Q: The target is an HTH LytTR-type domain-containing protein from Pseudomonas: MRQRIATRVGRSLVVVETKDITHFSAEEKYVTAFTSKGQIHFEATLKDLEVEFAEEFVRIHRSHLVRRSLITGLRWKAYAVSIGLAGTSIRLPLSRNRASFIRELLNAAPANAQSIGMVSHIAEPSATSAQQHAAH

The starting minibinder is: MEDEGNMNIIDFYFRLRPIMRELMELDPDIEFDMHKLPSGNFRLRIVAEKRGIVVFRSPFSEIRKNLRKYLEKARAA

Predicted complex (target, then binder):
């Protein structure tokens, strides 16, 4: 998988490090890569990105490919389930037909050591919970 | 055998889903907000117009017990 994604915006080259990407969202011909520093838009398909980034990202919805280690929240209201991303206020819809697959995928790949504590990226300043990990 | 510390948030959801589904049948406006904490514990926030907001922060088995008690109280009302 590539370590950087670059796109041209006007006369400038915009580059993001893959390690900083939280998720990809699709819109027509374009995909947006989201990071804590901002976002870039580039021509791609989530189908191709899902294959390339399979070790670190999982497809939760037709329009969303999410870093596996950030899947720490779920909300269920009015027959809709959404995924919450660690260290953010971002909520993304979860397709019901993907939930069982993601459950098994996350169980098969226990390396969910995410670097959110390293980023010290807490959505609210009063949160102090980043140092604990799975104790088994 | 109950390796609750390794349980991911999706697995947590699936294991509690039968109880939560019954609650949603009793109160269609109920909302469940679930989160795996860095400690390996979970947080379950229940929002219901009739009963207000309840938050559990514990290992999975304790949350399941408390959610069952919550369901019993909801049935009795």
């Amino acid at each position: 998988m590539r370590q950087r994604i670059a796109t041209r915006v006007g006369r400038s080259l915009v580059v993001v490090e893959t390690k900083d990407i939280t998720h990809f969202s699709a819109e027509e011909k374009y995909v947006t890569a989201f990071t804590s520093k901002g976002q870039i838009h580039f021509e791609a398909t989530l189908k191709d990105l899902e294959v390339e980034f399979a070790e670190e990202f999982v497809r939760i919805h037709r329009s969303h490919l999410v870093r596996r280690s950030l899947i720490t929240g779920l909300r269920w209201k009015a027959y809709a389930v959404s995924i919450g991303l660690a260290g953010t206020s971002i909520r993304l819809p979860l397709s019901r037909n993907r939930a069982s697959f993601i459950r098994e995928l996350l169980n098969a790949a226990p390396a969910n050591a995410q670097s959110i504590g390293m980023v010290s990226h807490i959505a609210e300043p009063s949160a102090t919970s980043a140092q604990q990990h799975a104790a088994h | 055998m109950e390796d609750e510390g390794n349980m991911n948030i999706i697995d947590f959801y699936f294991r509690l889903r039968p109880i939560m589904r019954e609650l949603m049948e009793l109160d269609p406006d109920i909302e469940f907000d679930m989160h795996k904490l860095p400690s390996g514990n979970f947080r379950l926030r229940i929002v219901a117009e009739k009963r207000g907001i309840v938050v559990f922060r514990s290992p999975f088995s304790e949350i399941r017990k408390n959610l069952r008690k919550y369901l019993e109280k909801a049935r009795a009302a």

A: Every structure and binding effect described here is computed rather than measured.

Q: The first mutant puts alanine in place of the binder's Asp3, a loop residue with no steady target contact, and leucine in place of Ile10, which rests on target Ile71, Leu74 and Arg103 from the first helix. How does it fare?

A: It outperforms the start in silico and becomes the running best, carrying both substitutions forward. The pose shifts, and Leu10 trades target Ile71 for Ala99 and Ile102, while binder Asp11 gains a hydrogen bond to target Asn107. Leucine branches farther from the backbone and may fit this largely nonpolar patch better, though its effect is not isolated.

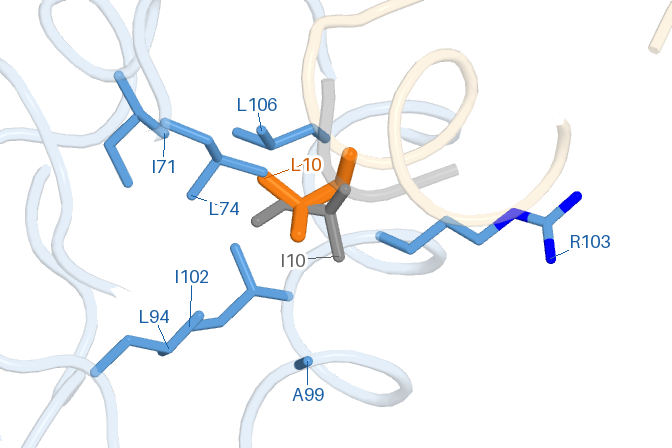
Leucine in place of Ile10 near target Leu74, Ala99, Ile102 and Arg103, with the old side chain gray, the new one orange and target residues blue. Each close-up shows one of several predicted models, with close polar atoms joined by dashes; the text counts only contacts that most of the models share.

Q: What about isoleucine in place of Met34 and threonine in place of Val55? Met34, on the first strand, meets target Leu74 through packing and a backbone hydrogen bond; Val55, on the third, has no steady partner.

A: The mutant ties in silico, so the running best stays. Ile34 keeps the hydrogen bond but loses the packing, suggesting that the backbone pairing matters more here.

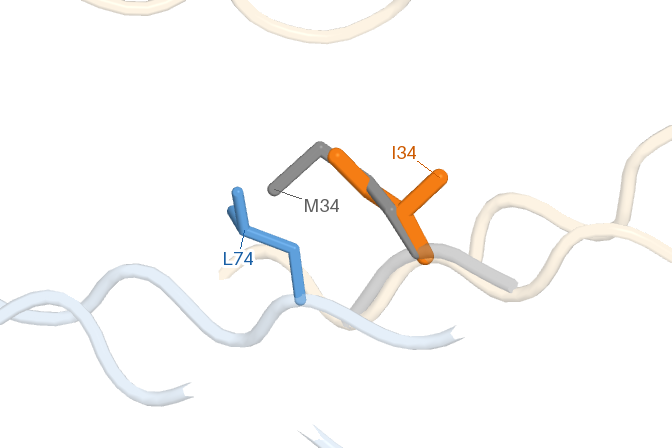
Isoleucine in place of Met34, beside target Leu74.

Q: Next come valine in place of Leu10, asparagine in place of Asp11 and phenylalanine in place of His35. Helical Asp11 forms a salt bridge with target Arg103, and first-strand His35 touches target Gly73.

A: This underperforms the running best by a wide margin in silico. Val10 reaches only target Arg103, Asn11 loses the salt bridge, and Phe35 merely grazes the target. Valine may be too short for the patch, but the blame could be shared.

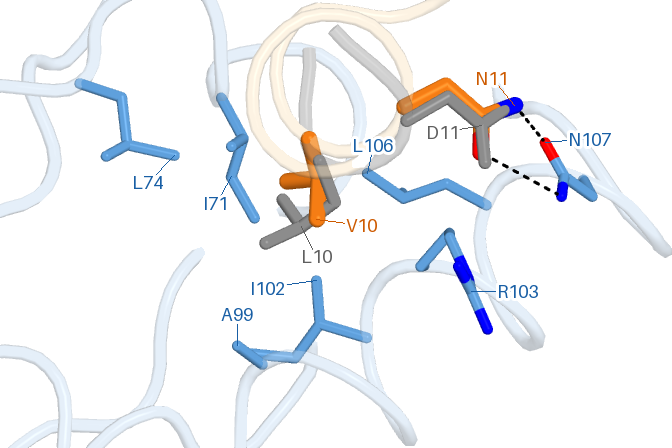
Valine in place of Leu10 and asparagine in place of Asp11, near target Leu74, Arg103 and Asn107.

Q: And tyrosine in place of each of Leu10, Asp33 and Val55? Asp33, on the first strand, makes a salt bridge with target Arg91.

A: It underperforms heavily in silico. No reliable bound arrangement emerges, so contacts cannot explain the result. Crowding at position 10 and removal of the negative charge are both possible causes.

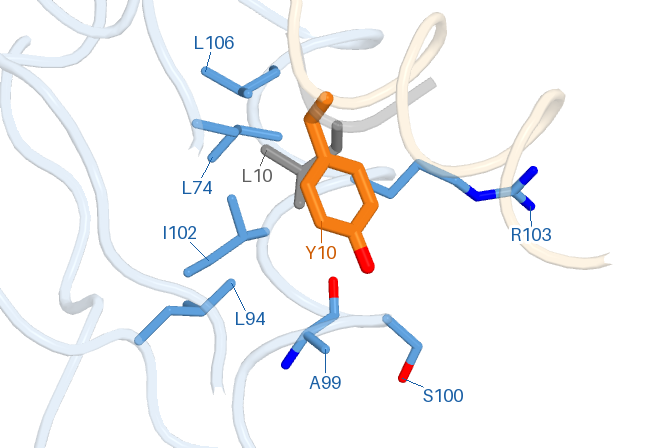
Tyrosine in place of Leu10, near target Leu74, Ile102 and Arg103.

Q: Suppose tyrosine in place of Leu10 comes with isoleucine in place of Tyr13, a helix residue lying against target Leu74, Trp76 and Val81.

A: In silico, the pair falls far below the running best, and its placement on the target is uncertain. It may add bulk where room is scarce while removing a useful ring one helical turn away.

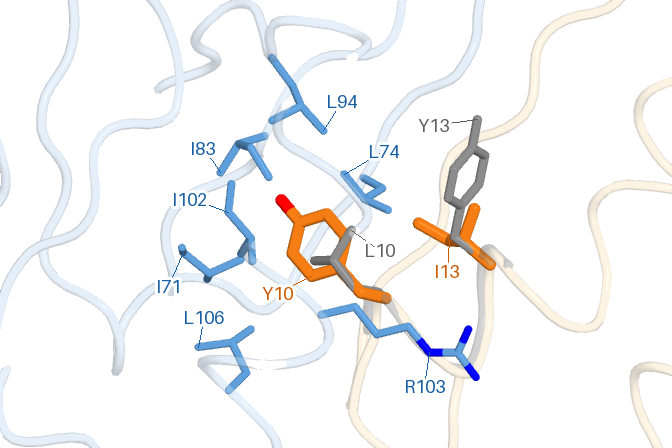
Tyrosine in place of Leu10 and isoleucine in place of Tyr13, overlaid on the earlier pose near target Leu74, Ile102 and Arg103.

Q: How about isoleucine in place of Phe14, methionine in place of Phe32 and tyrosine in place of Arg57? Helical Phe14 covers target Ala99, Ser100 and Arg103. First-strand Phe32 meets target Trp76 by packing and backbone pairing, while third-strand Arg57 has no steady contact.

A: The mutant underperforms in silico. Met32 keeps both interactions, but Ile14 loses target Ser100, and binder Leu10 slips off target Leu74. The flat rings may fill the interface better than their replacements.

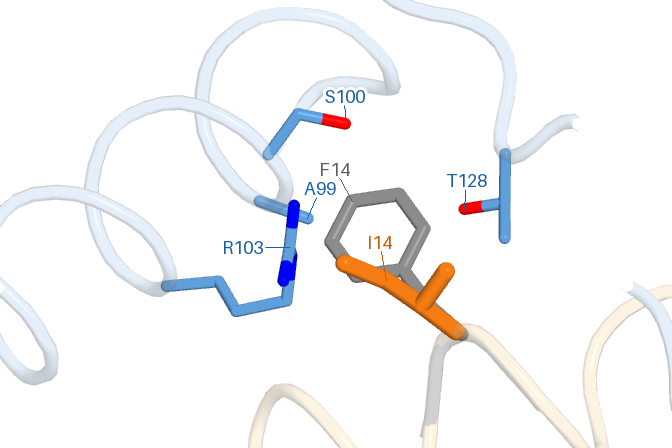
Isoleucine in place of Phe14, near target Ala99, Ser100 and Arg103.

Q: What happens with tyrosine in place of Met24, which touches target Trp76 and Tyr79 from the first helix, and methionine in place of Val55?

A: It underperforms the running best in silico. Tyr24 keeps both partners, but packing is lost between binder Arg17 and target Trp76, and between binder Glu31 and target Arg75. A rigid ring may be harder to accommodate than flexible methionine.

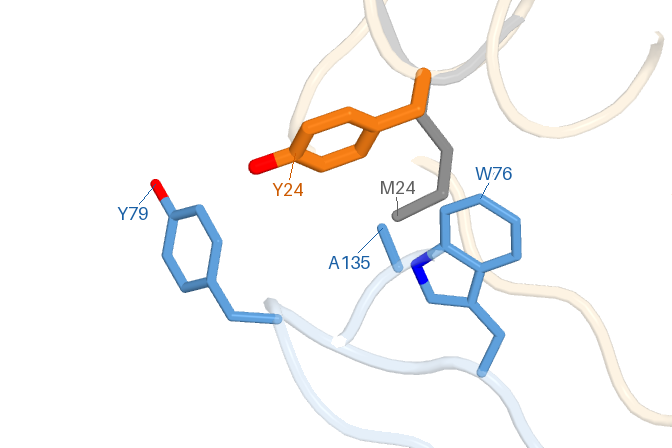
Tyrosine in place of Met24, near target Trp76 and Tyr79.

Q: Three binder residues touching target Trp76 now change together: glutamine in place of Tyr13, isoleucine in place of Met24 and methionine in place of Phe32. What follows?

A: The mutant underperforms sharply in silico. Ile24 and Met32 keep their partners, but Gln13 loses target Trp76 and Val81, and binder Phe14 loses target Ala99 and Ser100. Removing the broad ring at position 13 is a plausible cause.

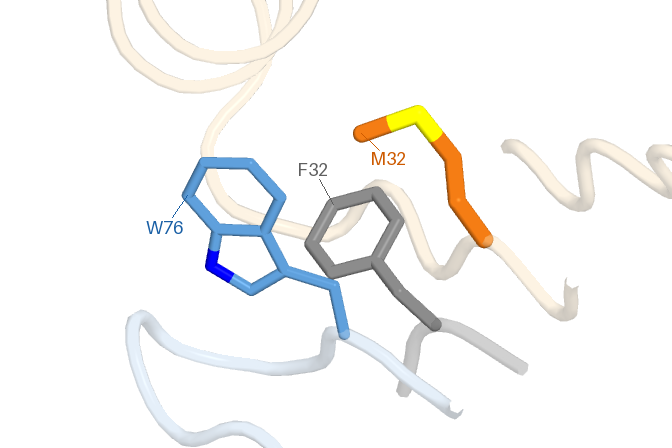
Methionine in place of Phe32, beside target Trp76.

Q: Consider isoleucine in place of Arg17, phenylalanine in place of Met20 and tryptophan in place of Met34. The first two lean on target Trp76 from the helix, and the third on target Leu74.

A: In silico, this underperforms. Those contacts survive and Trp34 adds target Arg75, but the pose moves and binder Ile9 leaves target Ile71 and Thr72. The added bulk may push the binder out of position.

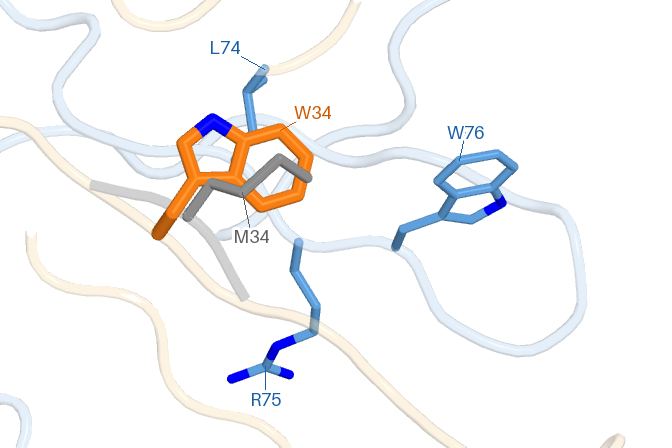
Tryptophan in place of Met34, near target Leu74, Arg75 and Trp76.

Q: What of tyrosine in place of Leu10, at the nonpolar patch, with leucine in place of Phe32, against target Trp76?

A: It underperforms greatly in silico. Leu32 preserves the old contacts, whereas Tyr10 retains only target Arg103. All three mutants with Tyr10 fare very poorly, which suggests the ring does not fit, although it never appears alone.

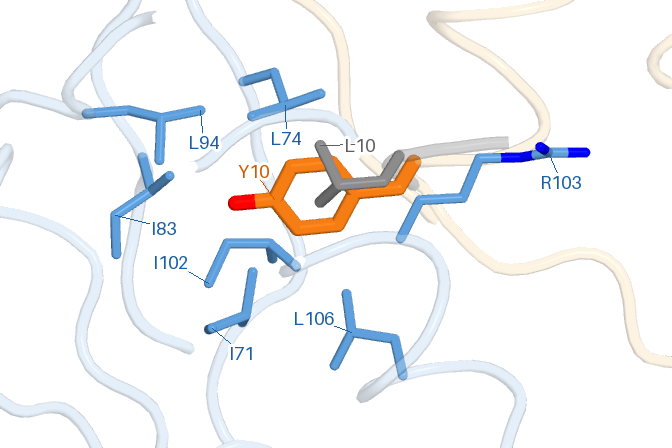
Tyrosine in place of Leu10, near target Ile71, Leu74 and Arg103.

Q: And phenylalanine in place of Tyr13, valine in place of Met24 and histidine in place of Arg43? The first two touch target Trp76; Arg43, on the second strand, has no steady partner.

A: The mutant underperforms by a large margin in silico. Phe13 loses target Val81, while Val24 keeps target Trp76 and Tyr79. Tyrosine's hydroxyl or methionine's length may matter, but the contacts hardly explain so large a drop.

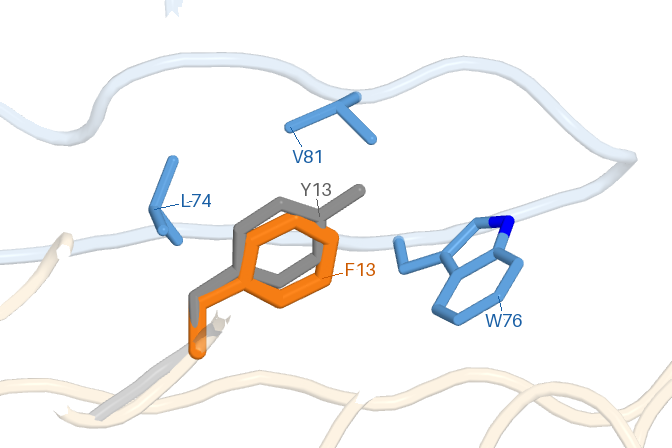
Phenylalanine in place of Tyr13, near target Leu74, Trp76 and Val81.

Q: Next are tryptophan in place of Phe14, leucine in place of Met24 and tyrosine in place of Glu31. First-strand Glu31 lies against target Arg75 and Lys77, forming a salt bridge with the arginine.

A: In silico, it underperforms severely. Trp14 loses target Ser100, Leu24 loses target Tyr79, and Tyr31 keeps the packing without the salt bridge. Several small losses may add up.

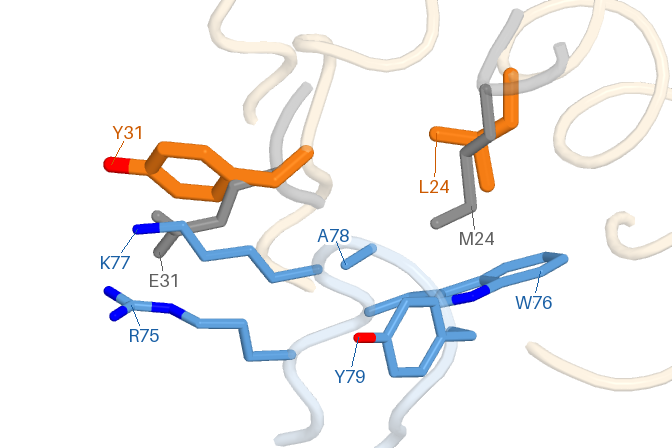
Tyrosine in place of Glu31 and leucine in place of Met24, near target Arg75, Trp76, Lys77 and Tyr79.

Q: What about tryptophan in place of Asn8 and tyrosine in place of Arg43? Asn8, in a loop, touches target Leu106 and hydrogen-bonds to target Asn107 and the backbone of target Arg103.

A: This pair strongly underperforms in silico. Neither new residue holds a steady contact, the pose shifts, and binder Ile9 and Leu10 lose some packing. The small polar asparagine probably helps anchor the start of the helix.

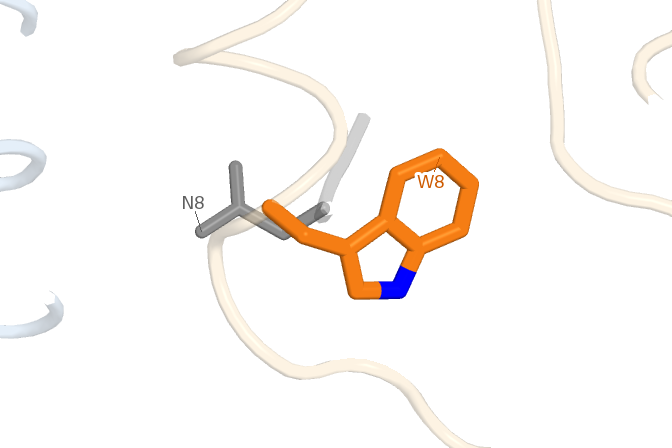
Tryptophan in place of Asn8, with no target residue near enough to draw.

Q: How do lysine in place of Glu31 and glutamine in place of Phe32 fare, where the binder's strand meets target Arg75, Trp76 and Lys77?

A: Together they underperform in silico. Lys31 brings positive charge close to target Arg75, and Gln32 keeps its backbone bond to target Trp76 but loses the packing. Repulsion and reduced nonpolar contact could both contribute.

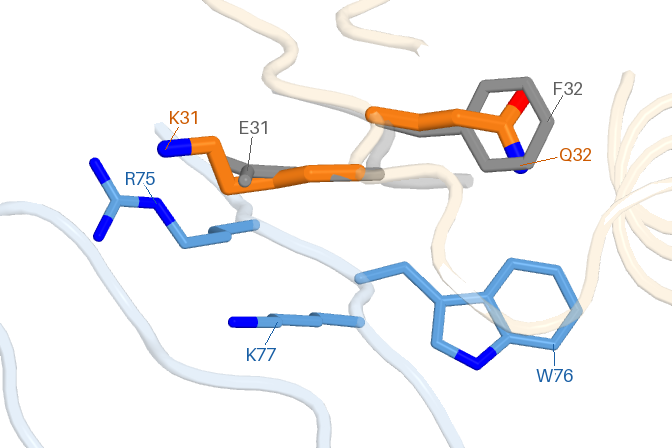
Lysine in place of Glu31 and glutamine in place of Phe32, near target Arg75, Trp76 and Lys77.

Q: And methionine in place of Phe14, which lies on the target's helix, with leucine in place of Asp33, the partner of target Arg91?

A: The mutant underperforms heavily in silico. Met14 keeps the same partners, Leu33 exchanges the salt bridge for contact with target Arg75, and binder Leu10 loses target Leu74. The missing charge may matter, as may the missing ring.

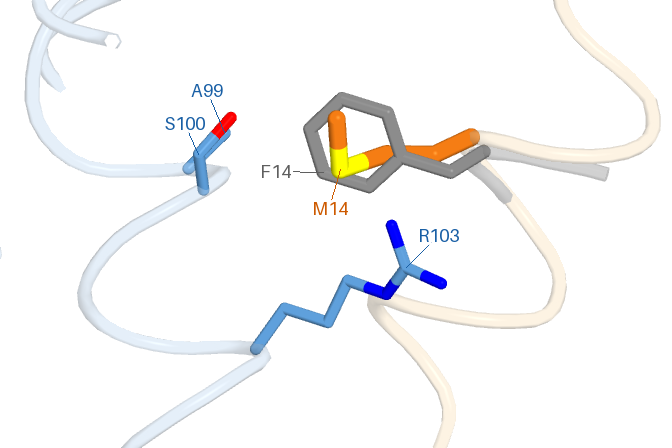
Methionine in place of Phe14, near target Ala99, Ser100 and Arg103.

Q: Take aspartate in place of Leu10, aspartate in place of Glu31 and valine in place of Met34. Leu10 and Met34 share target Leu74, while Glu31 pairs with target Arg75.

A: It underperforms by a wide margin in silico, with no trustworthy pose from which to read contacts. Burying a charge in the nonpolar patch at position 10 would probably be costly.

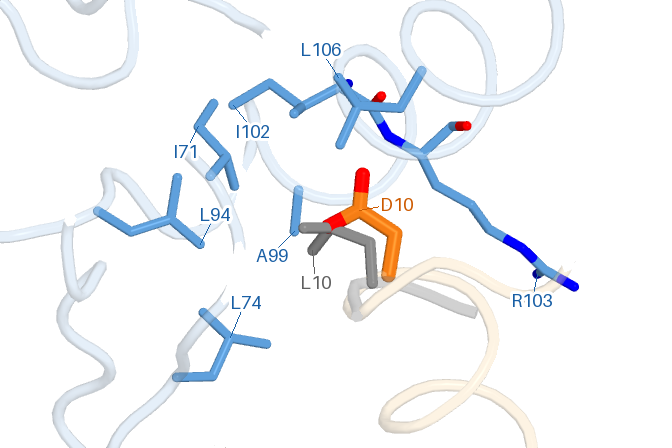
Aspartate in place of Leu10, overlaid on the earlier pose near target Leu74, Ala99 and Ile102.

Q: What of threonine in place of Ile9, phenylalanine in place of Tyr13 and leucine in place of Ile53? Helical Ile9 spans target Ile71 through Leu74; third-strand Ile53 has no steady contact.

A: In silico, the mutant greatly underperforms. Thr9 holds only target Leu74, and binder Asn8 loses target Arg103 and Leu106. Phe13 keeps its partners this time, so the smaller, more polar threonine is a likely contributor.

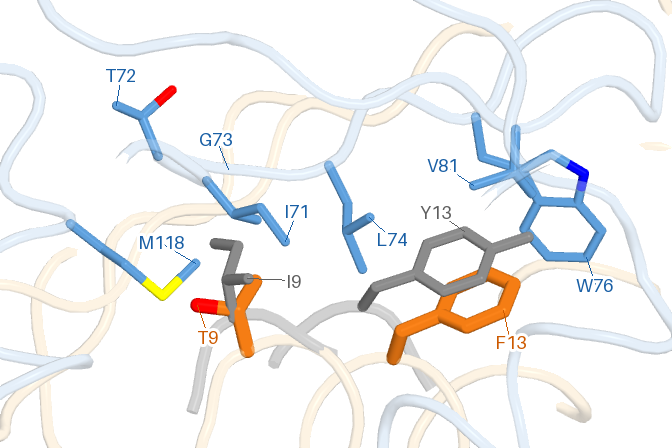
Threonine in place of Ile9 and phenylalanine in place of Tyr13, near target Ile71, Leu74, Trp76 and Val81.

Q: How about serine in place of Asp11, isoleucine in place of Glu31 and glutamine in place of His35? The two acids pair with target Arg103 and Arg75, and the histidine touches target Gly73.

A: This outperforms the running best in silico and replaces it, with all three substitutions kept. Gln35 hydrogen-bonds to the side chain and backbone of target Thr72. Ser11 and Ile31 lose their salt bridges but keep their packing, and binder Met24 and Asp33 gain contact with target Ala78 and Arg75, respectively. The new hydrogen bonds may outweigh the losses, though no substitution can be credited alone.

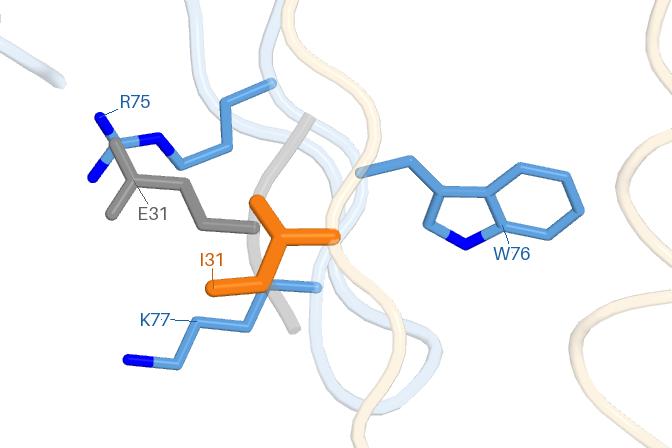
Isoleucine in place of Glu31, near target Arg75, Trp76 and Lys77.

Q: And leucine in place of Lys36 with tyrosine in place of Arg45? First-strand Lys36 pairs through its backbone with target Thr72, and second-strand Arg45 sits near the similarly charged target Arg75.

A: The mutant sharply underperforms the new running best in silico. Leu36 keeps the backbone bond and adds packing, and Tyr45 has no steady contact. The pose shifts, however, and binder Asn8 and Leu10 lose contacts, which may cost more than any relief from repulsion.

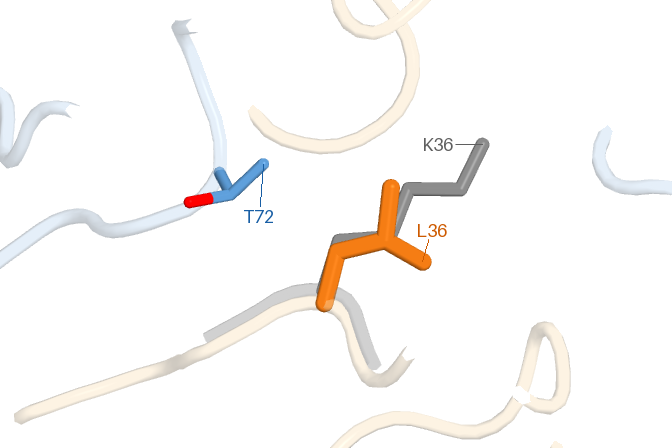
Leucine in place of Lys36, beside target Thr72.

Q: Which design is best overall?

A: The one carrying Ala3, Leu10, Ser11, Ile31 and Gln35, which far outperforms the start in silico and has a confidently predicted interface: MEAEGNMNILSFYFRLRPIMRELMELDPDIIFDMQKLPSGNFRLRIVAEKRGIVVFRSPFSEIRKNLRKYLEKARAA

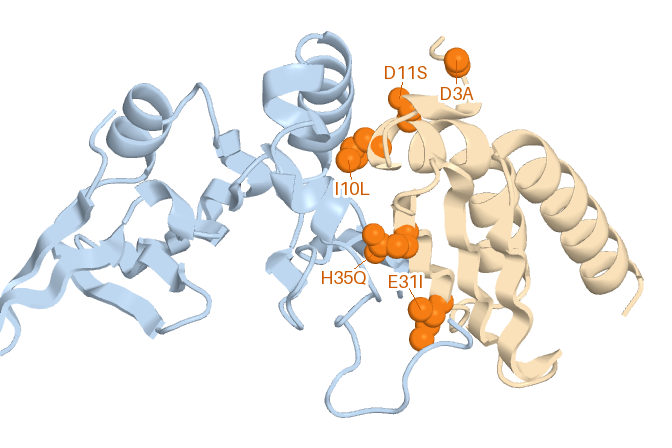
The whole final complex, with the target pale blue, the binder pale orange and side chains that differ from the start as orange spheres.

Q: What does this target want from a binder?

A: The predictions favor a strand and a helix working together, though every mutant combines substitutions, so individual preferences are inferences. The binder's strand pairs its backbone at Phe32, Met34 and Lys36 with target Trp76, Leu74 and Thr72. Along it, the favored side chains are a ring at 32, an acid at 33 facing target Arg75 and Arg91, and a hydrogen-bonding glutamine at 35. The salt bridges at binder positions 11 and 31 appear dispensable.

Just before the helix, the predictions favor small, polar Asn8. Nonpolar Ile9 and Leu10 then gather around target Leu74, Phe14 lies on the target's helix, and Tyr13, Arg17, Met20 and Met24 surround target Trp76.

They disfavor mutants with a shorter, aromatic or charged residue at binder position 10, replacements for Tyr13, Phe14 or Met24, tryptophan at 8 or 34, or a positive charge at 31.